Student: The target is a protein containing an N-acetyltransferase domain, and the binder is a helical miniprotein of 71 residues.

Target sequence: MLKKRDLHDSHVLYELMVDPAVFPFVRQKASSYEEFLFLTKQTIEAEERGELISRTILDEWGNPIGTITLFDIQEKAGFLGTWLGKPYHGKGYNKLAKDAFFSELFYELDIETIFMRIRKENIRSIKAAEKLEYVSLANETRKAVYDQINIQEEVYNLYEISKDQYTLSTMRDATFQDAHHLKEA

Starting binder: SPPTAAELLALLRRILRIIRKKNASRADYDELRSLYREFKRANPDPDPAVAAVLRYIRRSLERLRRRVEAQ

This is the structural model for those sequences.
Amino acid sequence: MLKKRDLHDSHVLYELMVDPAVFPFVRQKASSYEEFLFLTKQTIEAEERGELISRTILDEWGNPIGTITLFDIQEKAGFLGTWLGKPYHGKGYNKLAKDAFFSELFYELDIETIFMRIRKENIRSIKAAEKLEYVSLANETRKAVYDQINIQEEVYNLYEISKDQYTLSTMRDATFQDAHHLKEA
Amino acid sequence: SPPTAAELLALLRRILRIIRKKNASRADYDELRSLYREFKRANPDPDPAVAAVLRYIRRSLERLRRRVEAQ
Repeated sequence: MLKKRDLHDSHVLYELMVDPAVFPFVRQKASSYEEFLFLTKQTIEAEERGELISRTILDEWGNPIGTITLFDIQEKAGFLGTWLGKPYHGKGYNKLAKDAFFSELFYELDIETIFMRIRKENIRSIKAAEKLEYVSLANETRKAVYDQINIQEEVYNLYEISKDQYTLSTMRDATFQDAHHLKEA
Repeated sequence: SPPTAAELLALLRRILRIIRKKNASRADYDELRSLYREFKRANPDPDPAVAAVLRYIRRSLERLRRRVEAQ
């Protein structure tokens, strides 16, 4: 479940974010609770200006467990960033959060494209991304974006999730799952 | 008989092509309306994910209607 960012969640989220299993992978790091409050306030204000879209990820009981954000929105496209607190790793929360977030971005918030960047030497992450039906390599088709993320050194592959690719994948999964689930009902 | 998965996806691809047209005509609106009805009929009692896709297509049809009527 997702909700809008809220300063009241800051203490819980900060405690999760500083864990050594989480902190290295957070895009917007904070080195103190006070800095975390400041960055959260800036995030809320930037969303009001249309510069990003950010959500708090909740567990089944409404506890804040992480964040998911589309950063640097330009021309209905932005860069995905997400993190979960250590106790919530490997429990399916990442998939649930992404499913809810992508649906909201594409169908309610007028986003057309979600970008991800993956280092070219990170073969495991590349293989994981390329297994997703709705993810495609965008190095050539989005050359201007590719060049921008590689402006200092050519180290990243660019991946995209388009609204159309996501929509087609959603319908393909639904028809496949319906065929499987008919036997169990 | 219900459509195959391939037929349903081909129908959706046709729908998405019309939604993307910059200068859609009255004929494009009529076609999208017909395709939407067919797609909805093929997805009775949709789960939340399919329902979201149906809402997206319906909103797109309404936007196209307004653009065509303003011409």

Where do they meet?

Tutor: Mainly along a target helix running through K163 to F176, with Y107, E108 and the loop residue E112 nearby. Residues numbered above 100 are the target's; the others are the binder's. All structures and effects on binding here are a model's plausible guesses, not measurements. Each round is compared with the parent sequence, the best design so far.

Student: The first mutation is R20->M, in helix 1, where arginine forms salt bridges with E112 and D164. What happens?

Tutor: Computed binding goes down, and the model cannot place the binder reliably. Neutral methionine probably leaves those two acids without a partner.

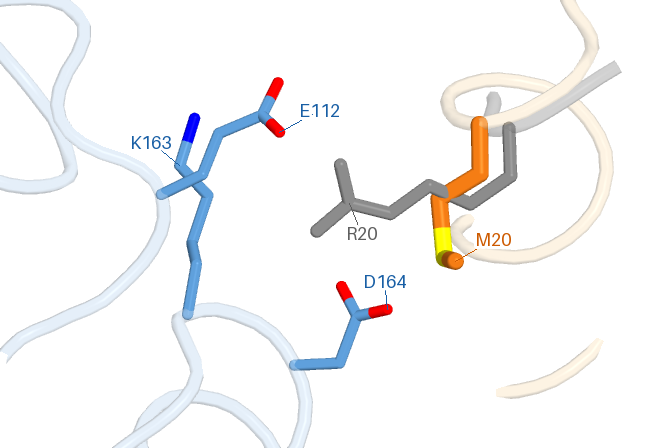
R20->M near E112, K163 and D164, with the old side chain gray, the new one orange and target residues blue. These views use one predicted model apiece and draw its polar contacts as dashes; the text goes by what most predictions agree on, which may be fewer bonds.

Student: What about R13->A with A49->G? R13 rests on L168, close to the like-charged R172, while A49, in a loop, grazes T170.

Tutor: Predicted affinity is lower, with no dependable pose. Lost packing or a floppier loop might outweigh any relief from charge repulsion.

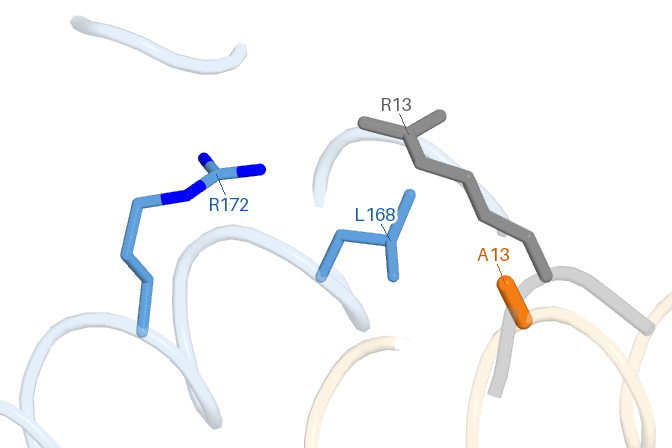
R13->A beside L168 and R172.

Student: L12, in helix 1, sits against T167, L168 and M171. How does L12->F fare?

Tutor: It is strongly disfavored by the calculation, and the binder's placement becomes uncertain. The ring may fit poorly between the helices.

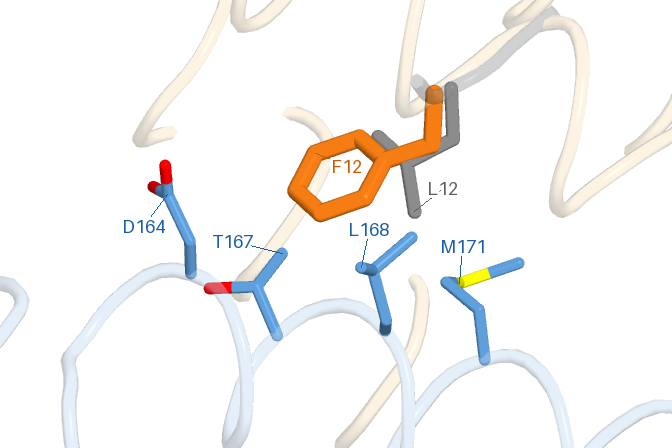
L12->F laid onto the parent's pose, with D164, T167, L168 and M171.

Student: Next come F39->Y and R59->F. F39, in helix 2, touches M171; R59, in helix 3, hydrogen-bonds to the backbone of Y107.

Tutor: Computed binding drops sharply, leaving no trustworthy pose. Phenylalanine cannot donate that hydrogen bond, and tyrosine brings a hydroxyl toward a greasy contact. Either could be responsible.

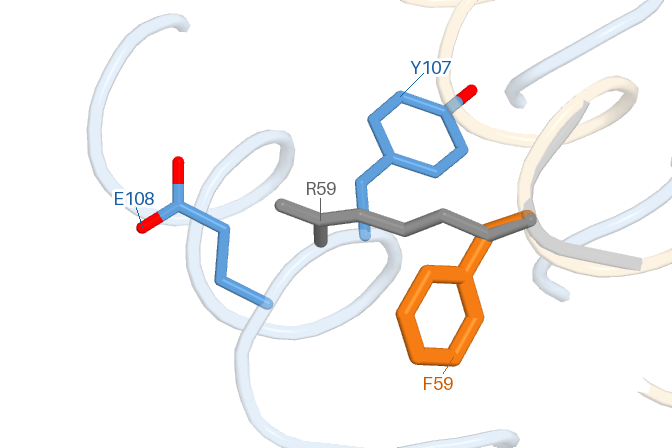
R59->F laid onto the parent's pose, with Y107 and E108.

Student: And V50->I, where helix 3 meets M171?

Tutor: Predicted affinity is much lower, and no clear arrangement emerges. Perhaps there is no room for even one more carbon.

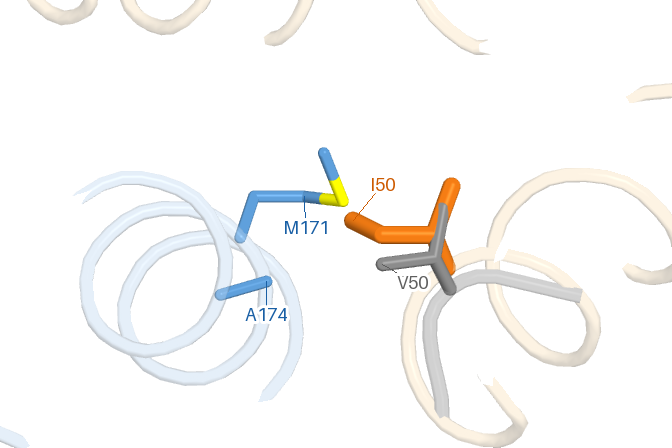
V50->I laid onto the parent's pose, with M171 and A174.

Student: Suppose L12->F is paired with R20->K, changing both the contact with T167, L168 and M171 and the bridges to E112 and D164.

Tutor: The pair is computed to be very unfavorable, without a reliable pose. L12->F does that alone, so we learn little about lysine.

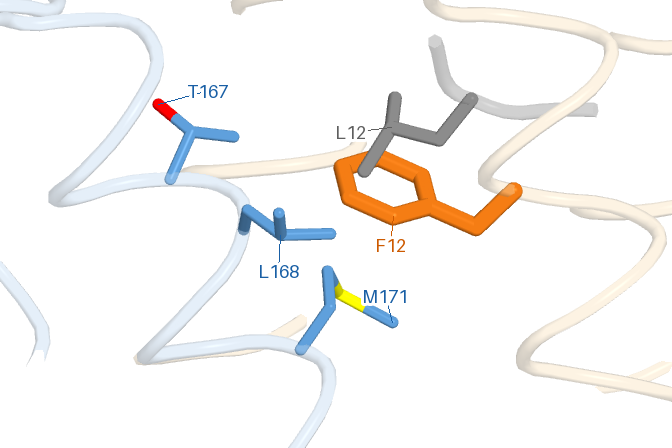
L12->F with T167, L168 and M171.

Student: What about L12->I at that same spot, with Y56->L in helix 3, where tyrosine lies against Y107 and K163?

Tutor: Computed binding falls steeply, and the docking is uncertain. Isoleucine branches closer to the backbone and leucine lacks tyrosine's flat face, so either may spoil the fit.

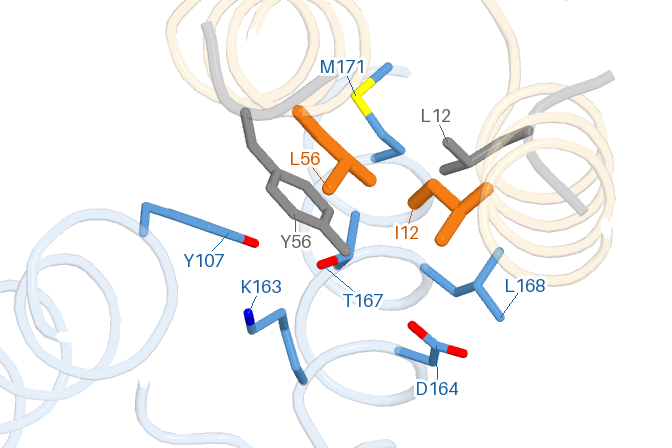
L12->I and Y56->L laid onto the parent's pose, with Y107, K163, D164, T167, L168 and M171.

Student: Now A5->P and A52->P. The alanines touch T175 and Y107, respectively.

Tutor: Predicted affinity is much higher, and this becomes the parent sequence. The prolines keep those partners, while V53 loses contact with M171, so the contacts hardly explain the gain. Both sit near helix starts, where proline is tolerated and may stiffen the backbone. Neither can be credited separately.

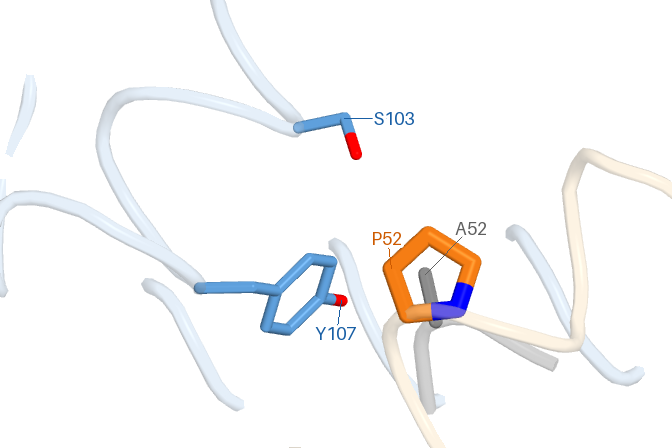
A52->P beside S103 and Y107.

Student: In this parent, L16 of helix 1 covers D164, T167 and L168. What does L16->A do?

Tutor: The calculation strongly disfavors it and finds no convincing pose. Alanine probably leaves a gap in the interface.

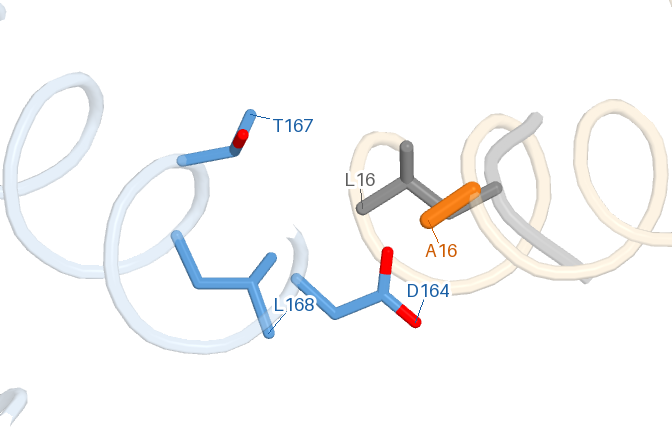
L16->A with D164, T167 and L168.

Student: How about P52->A with R55->A? P52 rests on Y107, and R55, also in helix 3, forms a salt bridge with E108.

Tutor: Computed binding goes far down, and the placement is unreliable. Losing the proline, the charge pair or both could account for it.

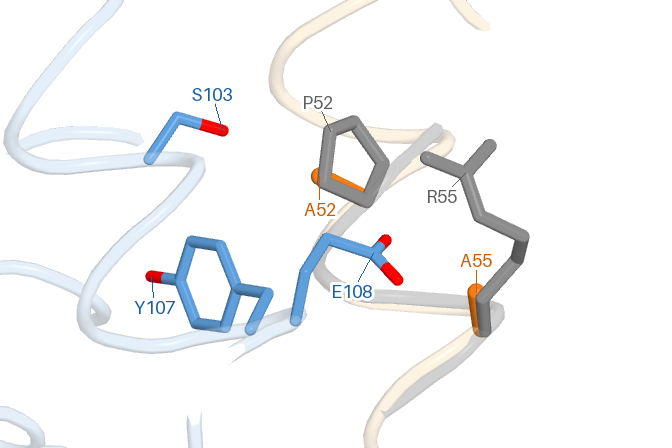
P52->A and R55->A laid onto the parent's pose, with S103, Y107 and E108.

Student: And P52->A, again at Y107, with L16->F over D164, T167 and L168?

Tutor: Predicted affinity is lower. F16 meets K163, D164 and T167, while A52 only brushes S103 and Y107. Y56 gains a hydrogen bond to K163, but R20 approaches that same positive charge. L9 trades M171 and R172 for L168, and P5 leaves T175. The ring may displace helix 1, though the lost proline could also matter.

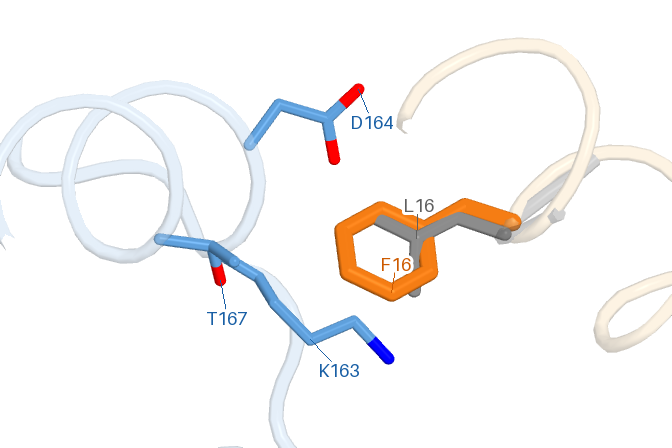
L16->F with K163, D164 and T167, the old binder laid onto the new pose.

Student: Next are L9->M and D47->P. L9, in helix 1, contacts M171 and R172; D47, in a loop, skims A174.

Tutor: The pair is computed to be favorable and joins the parent sequence. M9 reaches L168 as well as M171 and R172, and L8 picks up T175, although R13 slips off L168. P47 has no lasting target contact. Flexible methionine may fit this surface better, or proline may steady the loop.

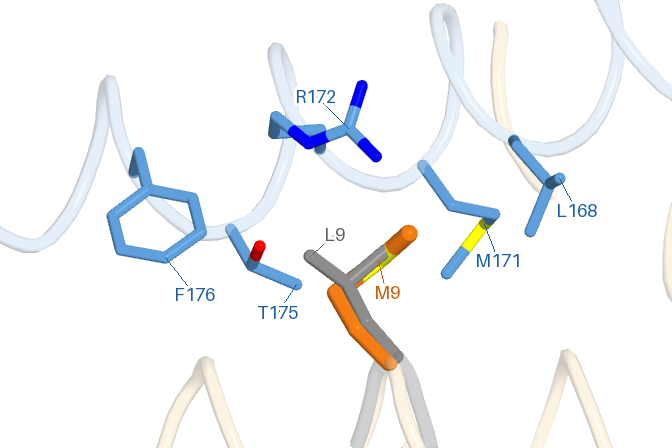
L9->M with L168, M171, R172, T175 and F176.

Student: What if M9->L, at L168, M171 and R172, comes with V53->R? That helix 3 valine now touches Y107, T167 and M171.

Tutor: Predicted affinity plunges, with no credible pose. Earlier parents dock with L9, so a long, charged side chain in valine's largely nonpolar niche is the likelier cause, though it is not isolated.

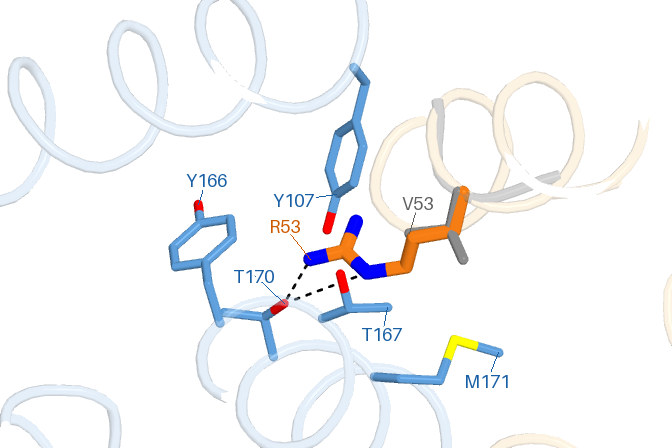
V53->R with Y107, Y166, T167, T170 and M171.

Student: Then F39->L, where the ring leans on M171?

Tutor: Computed binding goes up, and the mutation is carried forward. L39 makes only glancing contact with M171, and L8 loses T175, so added contact is not the explanation. A smaller nonpolar side chain may let the helices settle better.

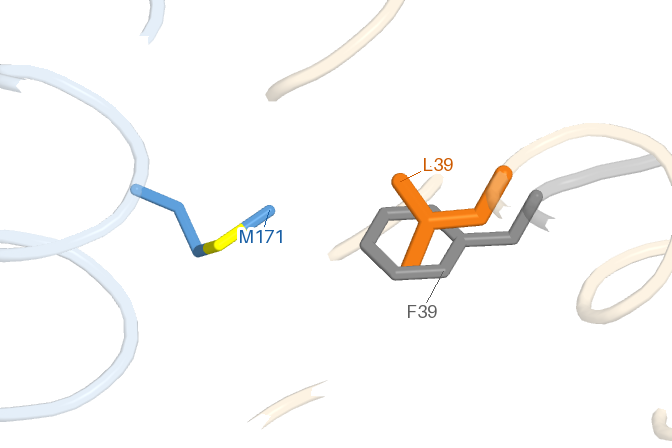
F39->L beside M171.

Student: Consider L12->Y with R59->V. L12 still meets T167, L168 and M171, while R59 holds the Y107 backbone and now pairs with E108.

Tutor: These are heavily disfavored by the calculation. Y12 retains only M171, V59 has no stable partner, and M9 loses M171. L8 gains T175 and R13 gains L168, apparently too little compensation. Both a poorly fitting ring and the missing polar contacts plausibly contribute.

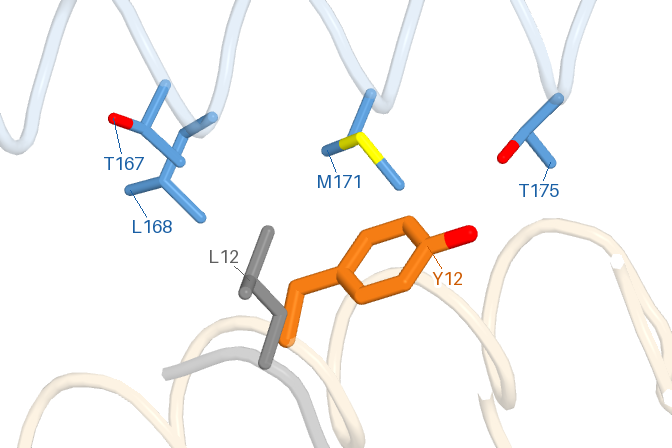
L12->Y with T167, L168, M171 and T175.

Student: What about R13->M and R20->H? R13 now just grazes L168, and R20 bridges E112 and D164.

Tutor: Predicted affinity is lower. M13 remains marginal at L168. H20 touches and hydrogen-bonds to D164, but both salt bridges disappear, and L16 loses T167. Shorter, mostly neutral histidine probably cannot serve both acids, though M13 may share the blame.

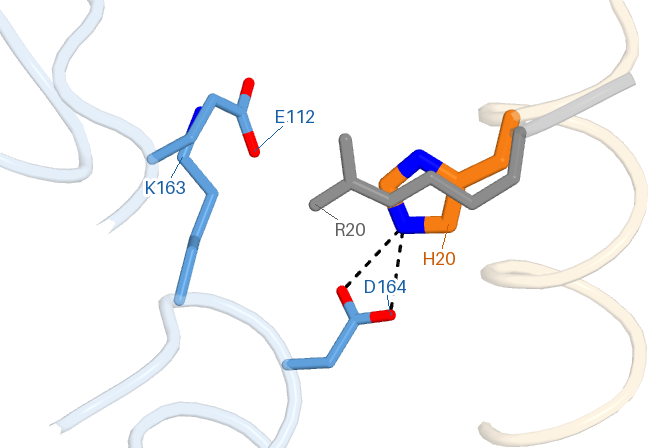
R20->H with E112, K163 and D164.

Student: And Y56->F, against Y107 and K163?

Tutor: Computed binding goes down, so the parent sequence stays. F56 keeps both partners; L8 gains T175 and R13 gains L168, while P5 loses T175. The hydroxyl seems to matter, but the contacts do not show why.

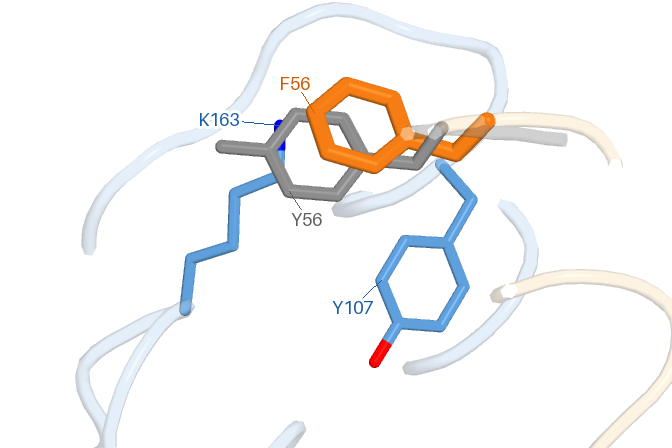
Y56->F with Y107 and K163.

Student: Which design is best overall?

Tutor: The one carrying A5->P, L9->M, F39->L, D47->P and A52->P. Its predicted affinity is far above the start's, and its interface is modelled confidently.

Final binder: SPPTPAELMALLRRILRIIRKKNASRADYDELRSLYRELKRANPDPPPAVAPVLRYIRRSLERLRRRVEAQ

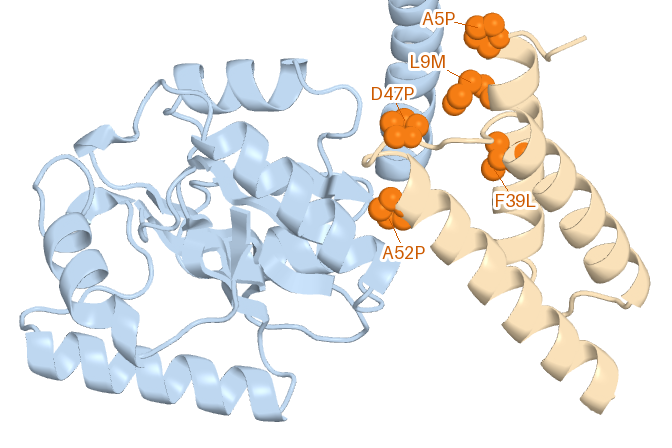
The final complex, with the target pale blue, the binder pale orange and side chains that differ from the start as orange spheres.

Student: So what does this target want from a binder?

Tutor: The predictions favor closely fitted nonpolar side chains over T167, L168 and M171: methionine at 9, leucines at 12 and 16, and valines at 50 and 53, with leucine behind them at 39. Around this core, they favor arginine at 20 for E112 and D164, arginines at 55 and 59 for E108, and tyrosine at 56 against Y107 and K163. Prolines belong to the favored design at 5, against T175 and F176, at 52, against Y107, and at 47 in the loop, though each arrives with another mutation.

The predictions argue against rings at 12, extra bulk at 50, shrinking 16, dropping the hydroxyl at 56 and neutralizing 20. On the weaker evidence of paired mutations, they also discourage a ring at 16, a charge at 53 and removing the arginines that face E108.